The target is a Rap1a immunity protein domain-containing protein from Sphingomonas.

Target sequence: MRKLLLGIAALGLAAPASAEMTLGQFLVKANALKAKGMMAVFSKDLKPVMAEMKSASAQLKTEGERRKAAGLPMRTCPPKGTTMTSDELLAMLNAIPPAERGISLKDGLVRVMSAKFPCR

Starting nanobody binder, numbered sequentially along the chain: QVQLVESGGGLVQAGGSLRLSCAASGSNPDFDIMGWYRQAPGKQRELVAAIILNIITIYADSVKGRFTLSRDNAKNTVYLQMNSLKPEDTAVYYCNVENDGEYWGQGTQVTVSS

Folding the sequences together gives this model.
């Protein structure tokens, strides 16, 4: 009688859930900070929200450099020196329908930036 | 090793204007975050205005429409144009920049008389 030893469980460590915040998760925190006004400086969410925006923006910069080096089309073409207020950015991101906010913050930024600053 | 030098503070009457500047010296100042905080006597330091990755500007609600943050990359300098000043704007203003580290200026006093 052969004993089948099913002794190989490949315990792949599940990678932690994506470190990227979804657009929806970001907007809940960012909108709550905006609603707090001056009291936002006391919020535990201030630092994570700023860190997530920094991370998403850095990823966009890195991706743009990679696409340029590979000869791929740029996804958005803001004029040099372009700035926008956080209120303007939040308004554009909040205009994305709630059902579509399962995307990353990075991809949300690409969507609104490409609509505002299309490449020719 | 970054040194920040603030200037442009002073005494001004309510309704007046001041322009703060923060000059970065040392290495290339490609900072992720550049901005201004302020601290009034007996209060905690609060964010006034910041720019993230040279694109996103953030203003405290109390200064929106009156203060404008700008940057001159050729001079490695960030400016805070403060218009329609109010006595409530009286504080020490601190320049802040961040990349792999966090750097603060020594502060410049702004006093707005009624």
């Amino acid at each position: 009688m052969r004993k089948l030893l099913l002794g190989i469980a490949a315990l792949g460590l599940a990678a932690p859930a994506s470190a990227e915040m979804t657009l929806g998760q970001f907007l809940v925190k960012a909108n709550a900070l905006k609603a707090k006004g001056m009291m936002a400086v006391f919020s535990k969410d201030l630092k994570p929200v700023m860190a997530e925006m920094k991370s998403a923006s850095a990823q966009l910069k890195t991706e743009g450099e990679r696409r340029k080096a590979a000869g791929l089309p740029m996804r958005t073409c803001p004029p040099k020196g372009t700035t926008m207020t956080s209120d303007e950015l939040l308004a554009m991101l909040n205009a994305i329908p709630p059902a579509e906010r399962g995307i990353s913050l990075k991809d949300g930024l690409v969507r609104v930036m490409s609509a505002k600053f299309p490449c020719r | 090793q970054v040194q920040l030098v603030e200037s442009g503070g002073g005494l001004v009457q309510a309704g007046g204007s001041l322009r703060l500047s923060c000059a970065a010296s040392g290495s290339n100042p490609d900072f992720d975050i550049m901005g201004w905080y302020r601290q009034a006597p007996g209060k905690q330091r609060e964010l006034v205005a910041a720019i993230i990755l040279n694109i996103i500007t953030i203003y405290a609600d109390s200064v929106k429409g009156r203060f404008t943050l700008s940057r001159d990359n050729a001079k490695n300098t960030v400016y805070l144009q403060m218009n329609s000043l109010k006595p409530e704007d009286t504080a020490v203003y601190y320049c802040n920049v961040e990349n792999d580290g966090e750097y603060w200026g020594q502060g410049t006093q702004v006093t707005v008389s009624s």

All structures and binding outcomes here are computed from modelled interfaces, and none is measured.

Round 1. Does Thr57→Phe, in the nanobody's CDR2, make it a weaker binder?

Result: Yes, it is predicted to bind more weakly than the baseline, which is the starting design. Thr57 forms backbone-to-backbone hydrogen bonds with target Met84 and Ser86, and its hydroxyl also bonds to the Met84 backbone. The variant has no reliable binding pose, perhaps because a rigid ring fits poorly beside these paired backbones.

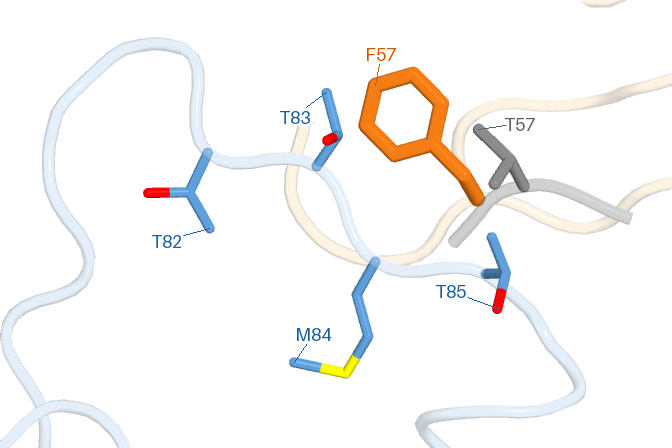
Thr57→Phe beside target Thr82, Thr83, Met84 and Thr85, with the old side chain gray, the new one orange and target residues blue. These views use one predicted model apiece and draw its polar contacts as dashes; the description keeps to bonds found in a majority of the models.

Round 2. How would you describe the impact of Asp32→Glu, in CDR1, on binding?

Result: Negative, most likely. Asp32 has no consistent contact with the target, yet lengthening it by one carbon leaves the binder's placement uncertain. The contacts do not explain this loss.

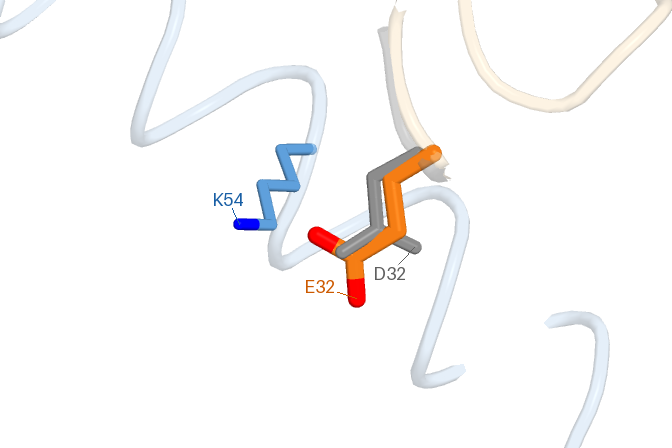
Asp32→Glu near target Lys54, with the variant laid onto the earlier pose.

Round 3. Does the CDR1 variant Asp30→Glu outperform the baseline?

Result: No, it is predicted to underperform. Asp30 forms a salt bridge with target Lys61. Glutamate keeps the negative charge but gives no dependable pose, so the reach of the side chain may matter as well as its charge.

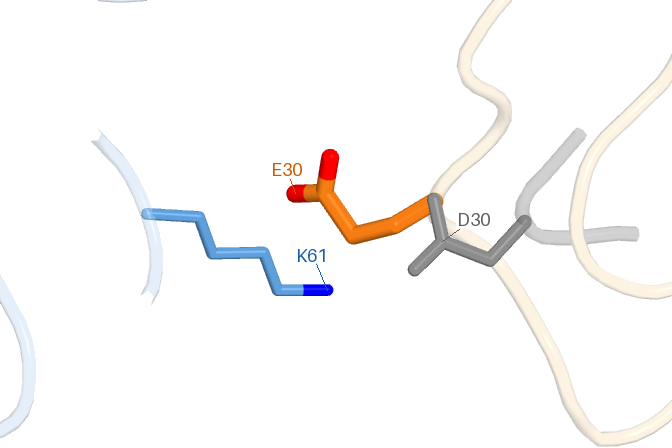
Asp30→Glu near target Lys61.

Round 4. Gain, loss or no change from Ile55→Thr in CDR2?

Result: A predicted loss. Ile55 hydrogen-bonds to target Met84 backbone to backbone. Threonine could in principle do the same, but the variant does not settle on the target. A smaller, more polar side chain may suit these surroundings less well.

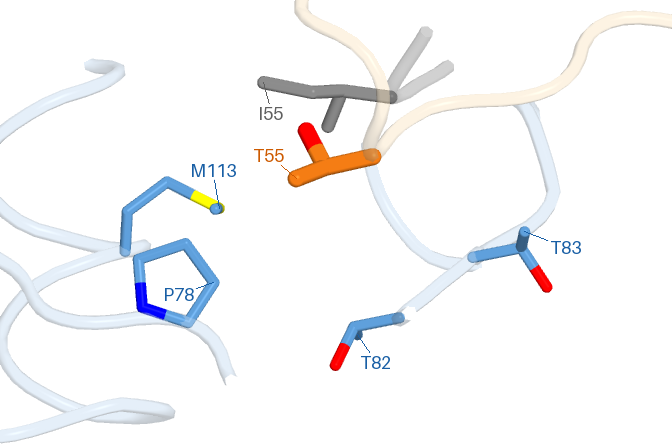
Ile55→Thr near target Pro78, Thr82, Thr83 and Met113.

Round 5. Is Ile56→Val, in CDR2, worth making?

Result: Probably not, as binding is predicted to fall. Ile56 rests against target Met84 and Leu89, both hydrophobic. Valine is just one carbon smaller, yet no clear pose emerges, which suggests that the packing needs isoleucine's full length.

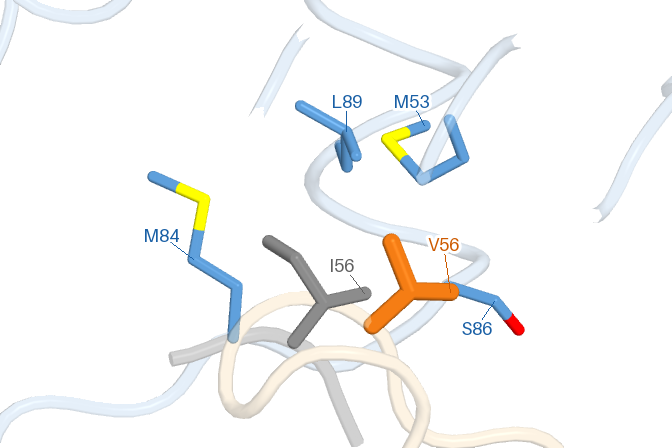
Ile56→Val among target Met53, Met84, Ser86 and Leu89.

Round 6. How does Ile56→Thr change affinity for the target?

Result: It is predicted to lower it. Threonine both shortens the side chain and brings a hydroxyl to the spot beside target Met84 and Leu89, and the pose is again uncertain. Since valine also loses, reduced hydrophobic bulk is the simplest shared explanation.

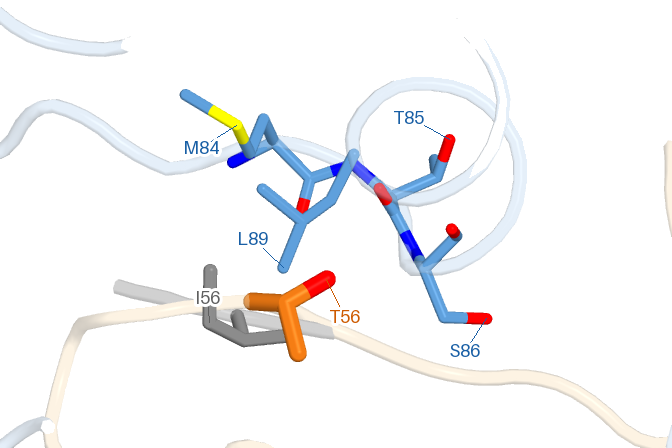
Ile56→Thr near target Met84, Thr85, Ser86 and Leu89, with the variant laid onto the earlier pose.

Round 7. Does Ile55→Phe make the nanobody a weaker binder?

Result: No, it is predicted to be stronger. Phe55 keeps isoleucine's backbone hydrogen bond with target Met84 and adds packing against target Thr82, Thr83, Met84, Met113 and Phe117. The ring appears to reach a largely nonpolar surface that isoleucine leaves unused, consistent with the loss from the smaller threonine. Phe55 is carried into the baseline.

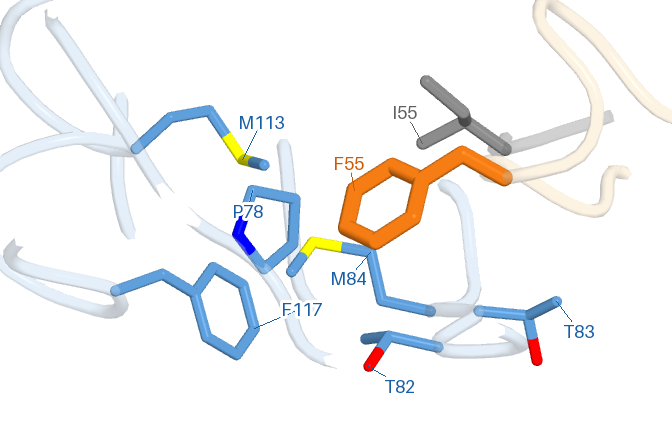
Ile55→Phe among target Pro78, Thr82, Thr83, Met84, Met113 and Phe117.

Round 8. What impact does Ile51→Thr, in CDR2, have on binding?

Result: Strongly negative, by prediction. Ile51 only grazes target Thr83, too little to explain why the variant lacks a reliable pose. This position often faces a nanobody's core, so a polar replacement might unsettle CDR2 from within.

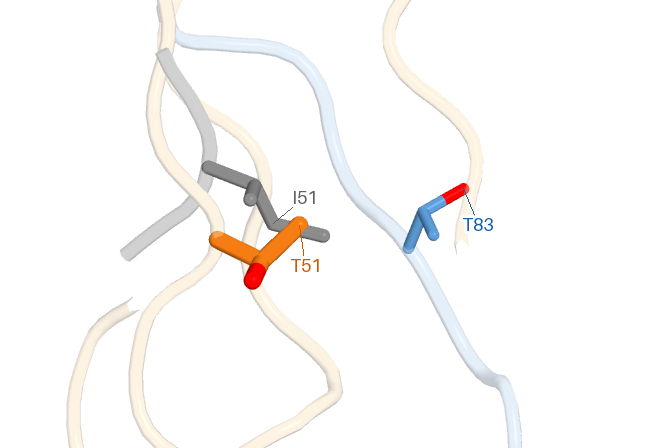
Ile51→Thr near target Thr83.

Round 9. Does the Thr57→Ser variant outperform the baseline?

Result: No, its predicted binding is weaker. Serine keeps a hydroxyl like the one Thr57 offers to the backbone of target Met84, but it lacks the methyl group, and the complex is no longer modelled with confidence. A hydroxyl alone seems insufficient here, and the nonpolar part may matter.

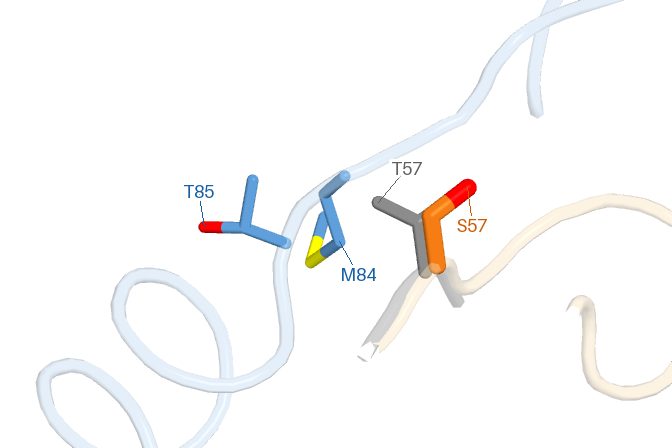
Thr57→Ser beside target Met84 and Thr85, with the variant laid onto the earlier pose.

Round 10. Gain, loss or no change from Asp32→Gln?

Result: A loss is predicted. In this baseline, Asp32 lightly brushes target Lys54, Ser57, Ala58 and Lys61. Glutamine gives no dependable pose. Removing a negative charge near two lysines could contribute, but glutamate keeps the charge and also loses in round 2, so added length may be involved.

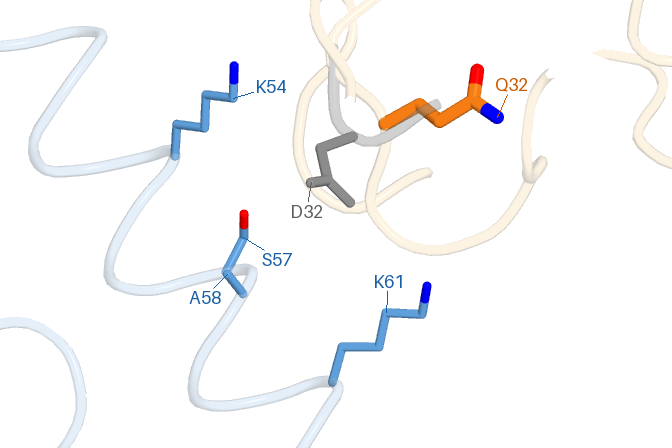
Asp32→Gln near target Lys54, Ser57, Ala58 and Lys61.

Round 11. Is Ile56→Thr worth making with Phe55 in place?

Result: Probably not, as binding is predicted to fall sharply. Ile56 now lies against target Ser86 and Leu89, and threonine again leaves the binder without a clear placement. The neighbouring ring apparently cannot make up for reduced hydrophobic packing at position 56.

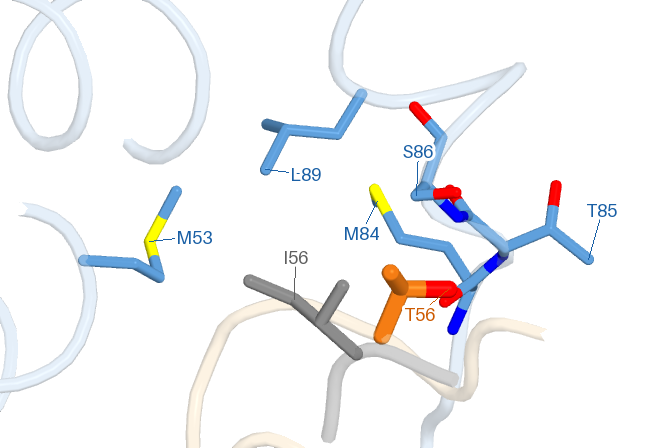
Ile56→Thr among target Met53, Met84, Thr85, Ser86 and Leu89, with the variant laid onto the earlier pose.

Round 12. How does Ile51→His change affinity?

Result: It is predicted to lower it greatly. The faint contact between Ile51 and target Thr83 again explains little, and the variant has no trustworthy pose. A small polar residue and a larger one both do badly, which fits a structural role for the hydrophobic isoleucine.

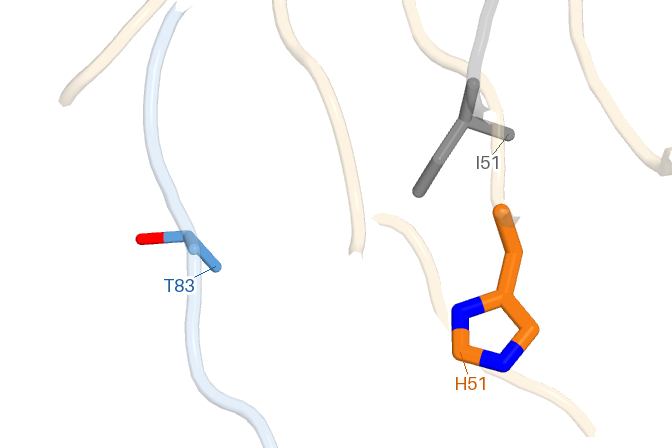
Ile51→His near target Thr83.

Round 13. Does Thr57→Leu weaken binding?

Result: No, predicted binding is much stronger. Leu57 gives up the hydroxyl's bond to target Met84, keeps the backbone bonds with Met84 and Ser86, and packs against target Thr83 and Thr85. Elsewhere, binder Asp32 gains a salt bridge with target Lys54, while binder Ile58 loses its packing with target Met50. Taken with serine and phenylalanine, this suggests that position 57 favors a medium-sized, flexible, nonpolar side chain. Leu57 joins Phe55 in the baseline.

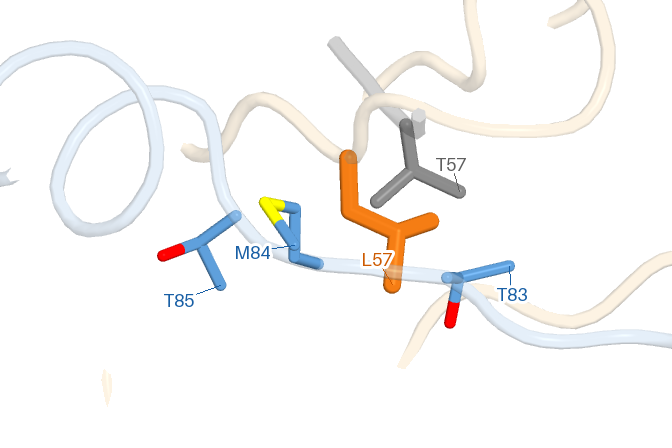
Thr57→Leu beside target Thr83, Met84 and Thr85.

Round 14. How would you describe the impact of Asp32→Glu on this baseline?

Result: Negligible, most likely. Asp32 now packs against target Lys54 and forms a salt bridge with it, and Glu32 does both too. The same edit loses in round 2, so its effect depends on the rest of the binder. Perhaps a better-anchored CDR2 lets either acid reach the flexible lysine. The baseline keeps Asp32.

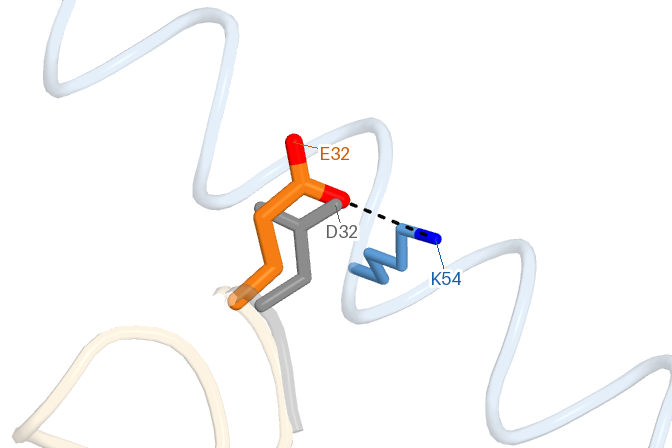
Asp32→Glu beside target Lys54, with the old binder laid onto the new pose.

Round 15. Does the CDR1 variant Ile33→Asp outperform the baseline?

Result: No, it is predicted to underperform by a wide margin. Ile33 packs against target Met50, whereas Asp33 forms a salt bridge with target Lys54. Binder Asp32 loses both its packing and its bridge with that lysine, although binder Ile58 regains contact with Met50. The edit seems to give up a hydrophobic contact merely to move a salt bridge from one residue to its neighbour.

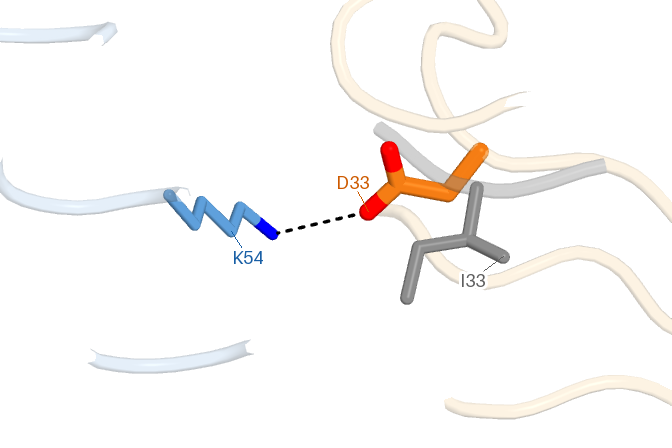
Ile33→Asp beside target Lys54, with the old binder laid onto the new pose.

Round 16. Gain, loss or no change from Pro29→Ser in CDR1?

Result: A large predicted gain. Neither residue makes a consistent contact with the target, so the effect appears indirect. Binder Tyr37, in the framework, gains a hydrogen bond to target Lys47, and binder Ile58 packs against target Met50. Meanwhile binder Phe55 loses its packing with target Thr82 and Thr83. Removing proline's backbone constraint may let the nanobody seat itself better, though the contacts do not establish this. Ser29 joins Phe55 and Leu57 in the baseline.

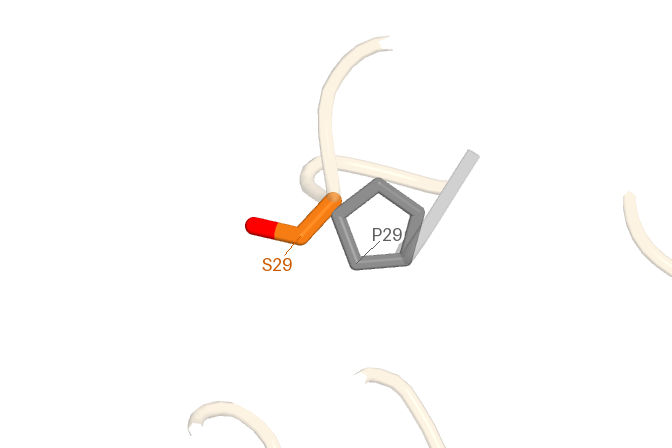
Pro29→Ser, with no target residue close enough to be drawn.

Round 17. Is Leu57→Phe worth making?

Result: Probably not, as a steep fall in binding is predicted. Leu57 packs against target Thr83 while its backbone pairs with target Met84 and Ser86. Phenylalanine leaves the pose unresolved, as in round 1. Being hydrophobic is apparently not enough, and the ring may be too bulky or rigid for this site.

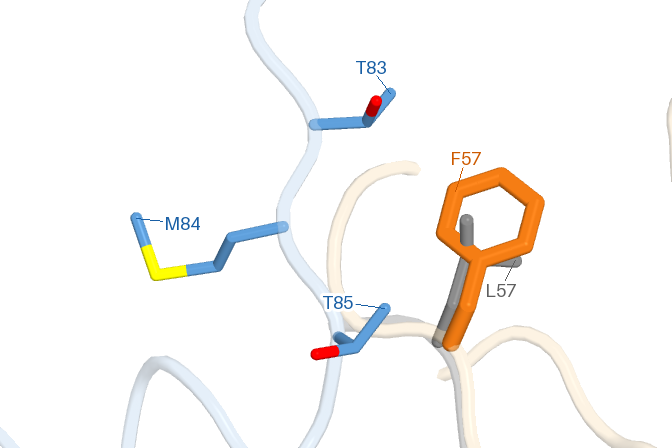
Leu57→Phe beside target Thr83, Met84 and Thr85.

Round 18. How does Ile58→Ala, in CDR2, change affinity?

Result: It is predicted to lower it. Ile58 lies against target Met50, whereas alanine merely skims target Ser86. Binder Ile33 and Ile52 also lose their packing with target Lys54, and binder Tyr37 loses its bond to target Lys47. Binder Leu53 gains contact with target Met53, apparently too little to compensate. Ile58 may help hold the wider interface in position.

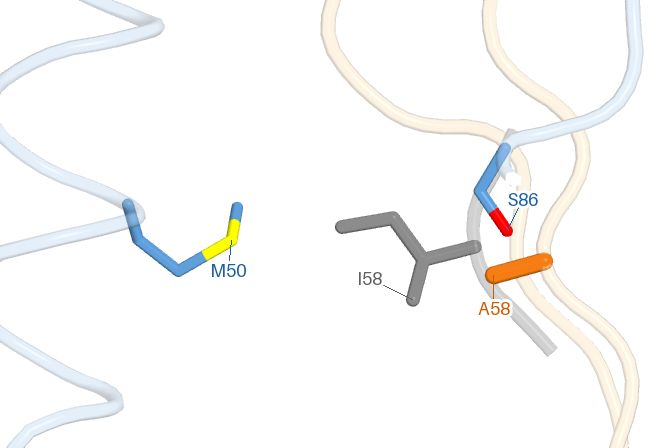
Ile58→Ala near target Met50 and Ser86.

Round 19. Does Ile58→Arg make the nanobody a weaker binder?

Result: Yes, much weaker by prediction. Arginine gives up the packing with target Met50 and makes only glancing contact with target Gly37 and Ser86, and the binder shifts on the target. The other contacts change just as with alanine. Both edits point to a need for hydrophobic bulk here, and a long, charged side chain seems the more disruptive substitute.

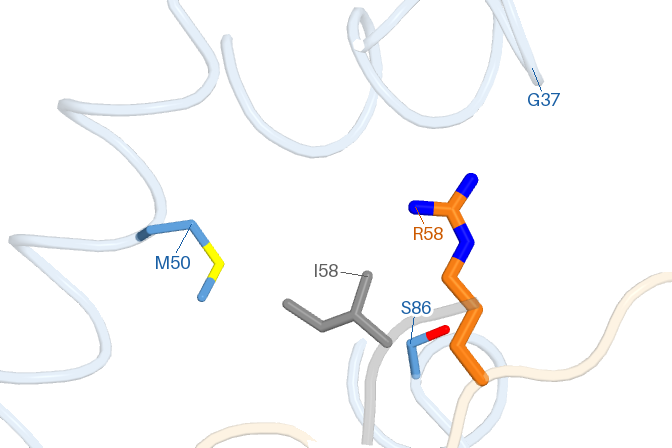
Ile58→Arg near target Gly37, Met50 and Ser86.

The best design overall carries Pro29→Ser, Ile55→Phe and Thr57→Leu. It is predicted to bind much better than the starting nanobody, and its interface is modelled with confidence.

Final sequence: QVQLVESGGGLVQAGGSLRLSCAASGSNSDFDIMGWYRQAPGKQRELVAAIILNFILIYADSVKGRFTLSRDNAKNTVYLQMNSLKPEDTAVYYCNVENDGEYWGQGTQVTVSS

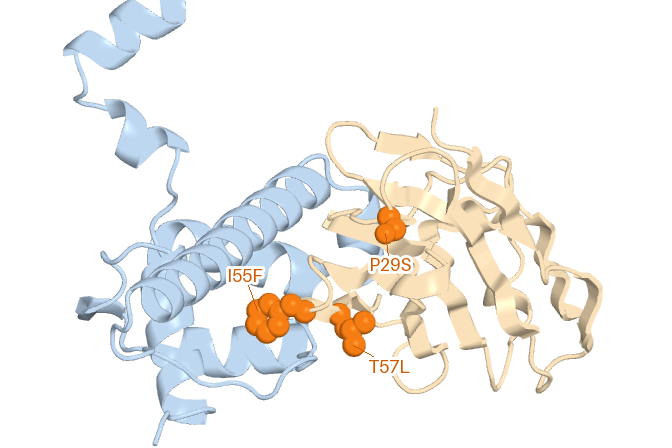
The whole final complex, with the target pale blue, the binder pale orange and the side chains that differ from the start shown as orange spheres.

The predictions favor a CDR2 that pairs its backbone with target Met84 and Ser86 and surrounds those bonds with well-fitted hydrophobic side chains. Binder position 55 does best with an aromatic ring reaching target Met113, and position 57 with leucine against target Thr83. Position 56 favors a full-sized isoleucine against target Met53, Ser86 and Leu89.

Along the target's helical surface, the models favor nonpolar packing bordered by acids. Binder Ile33, Ile52 and Ile58 cover target Met50, and binder Asp32, for which glutamate serves about equally well, pairs with target Lys54. Away from the contacts, the binder is favored by isoleucine at 51 and by serine over proline at 29.

Other modelled contacts are untested by edits. Binder Leu53 rests on target Lys54, Ser57 and Ala58, and framework Gln44, Glu46 and Leu47 cover target Val41, Phe42 and Leu46. Target Lys47 meets binder Tyr37 and the CDR3 acids Glu98 and Glu102, while target Asp87 pairs with binder Lys64.

In the binder, the predictions argue against smaller side chains at 55, 56 or 58, phenylalanine or serine at 57, polar residues at 51, and charges in place of the isoleucines at 33 and 58. They also discourage glutamate at 30 and glutamine at 32, though each is tried only on an earlier baseline.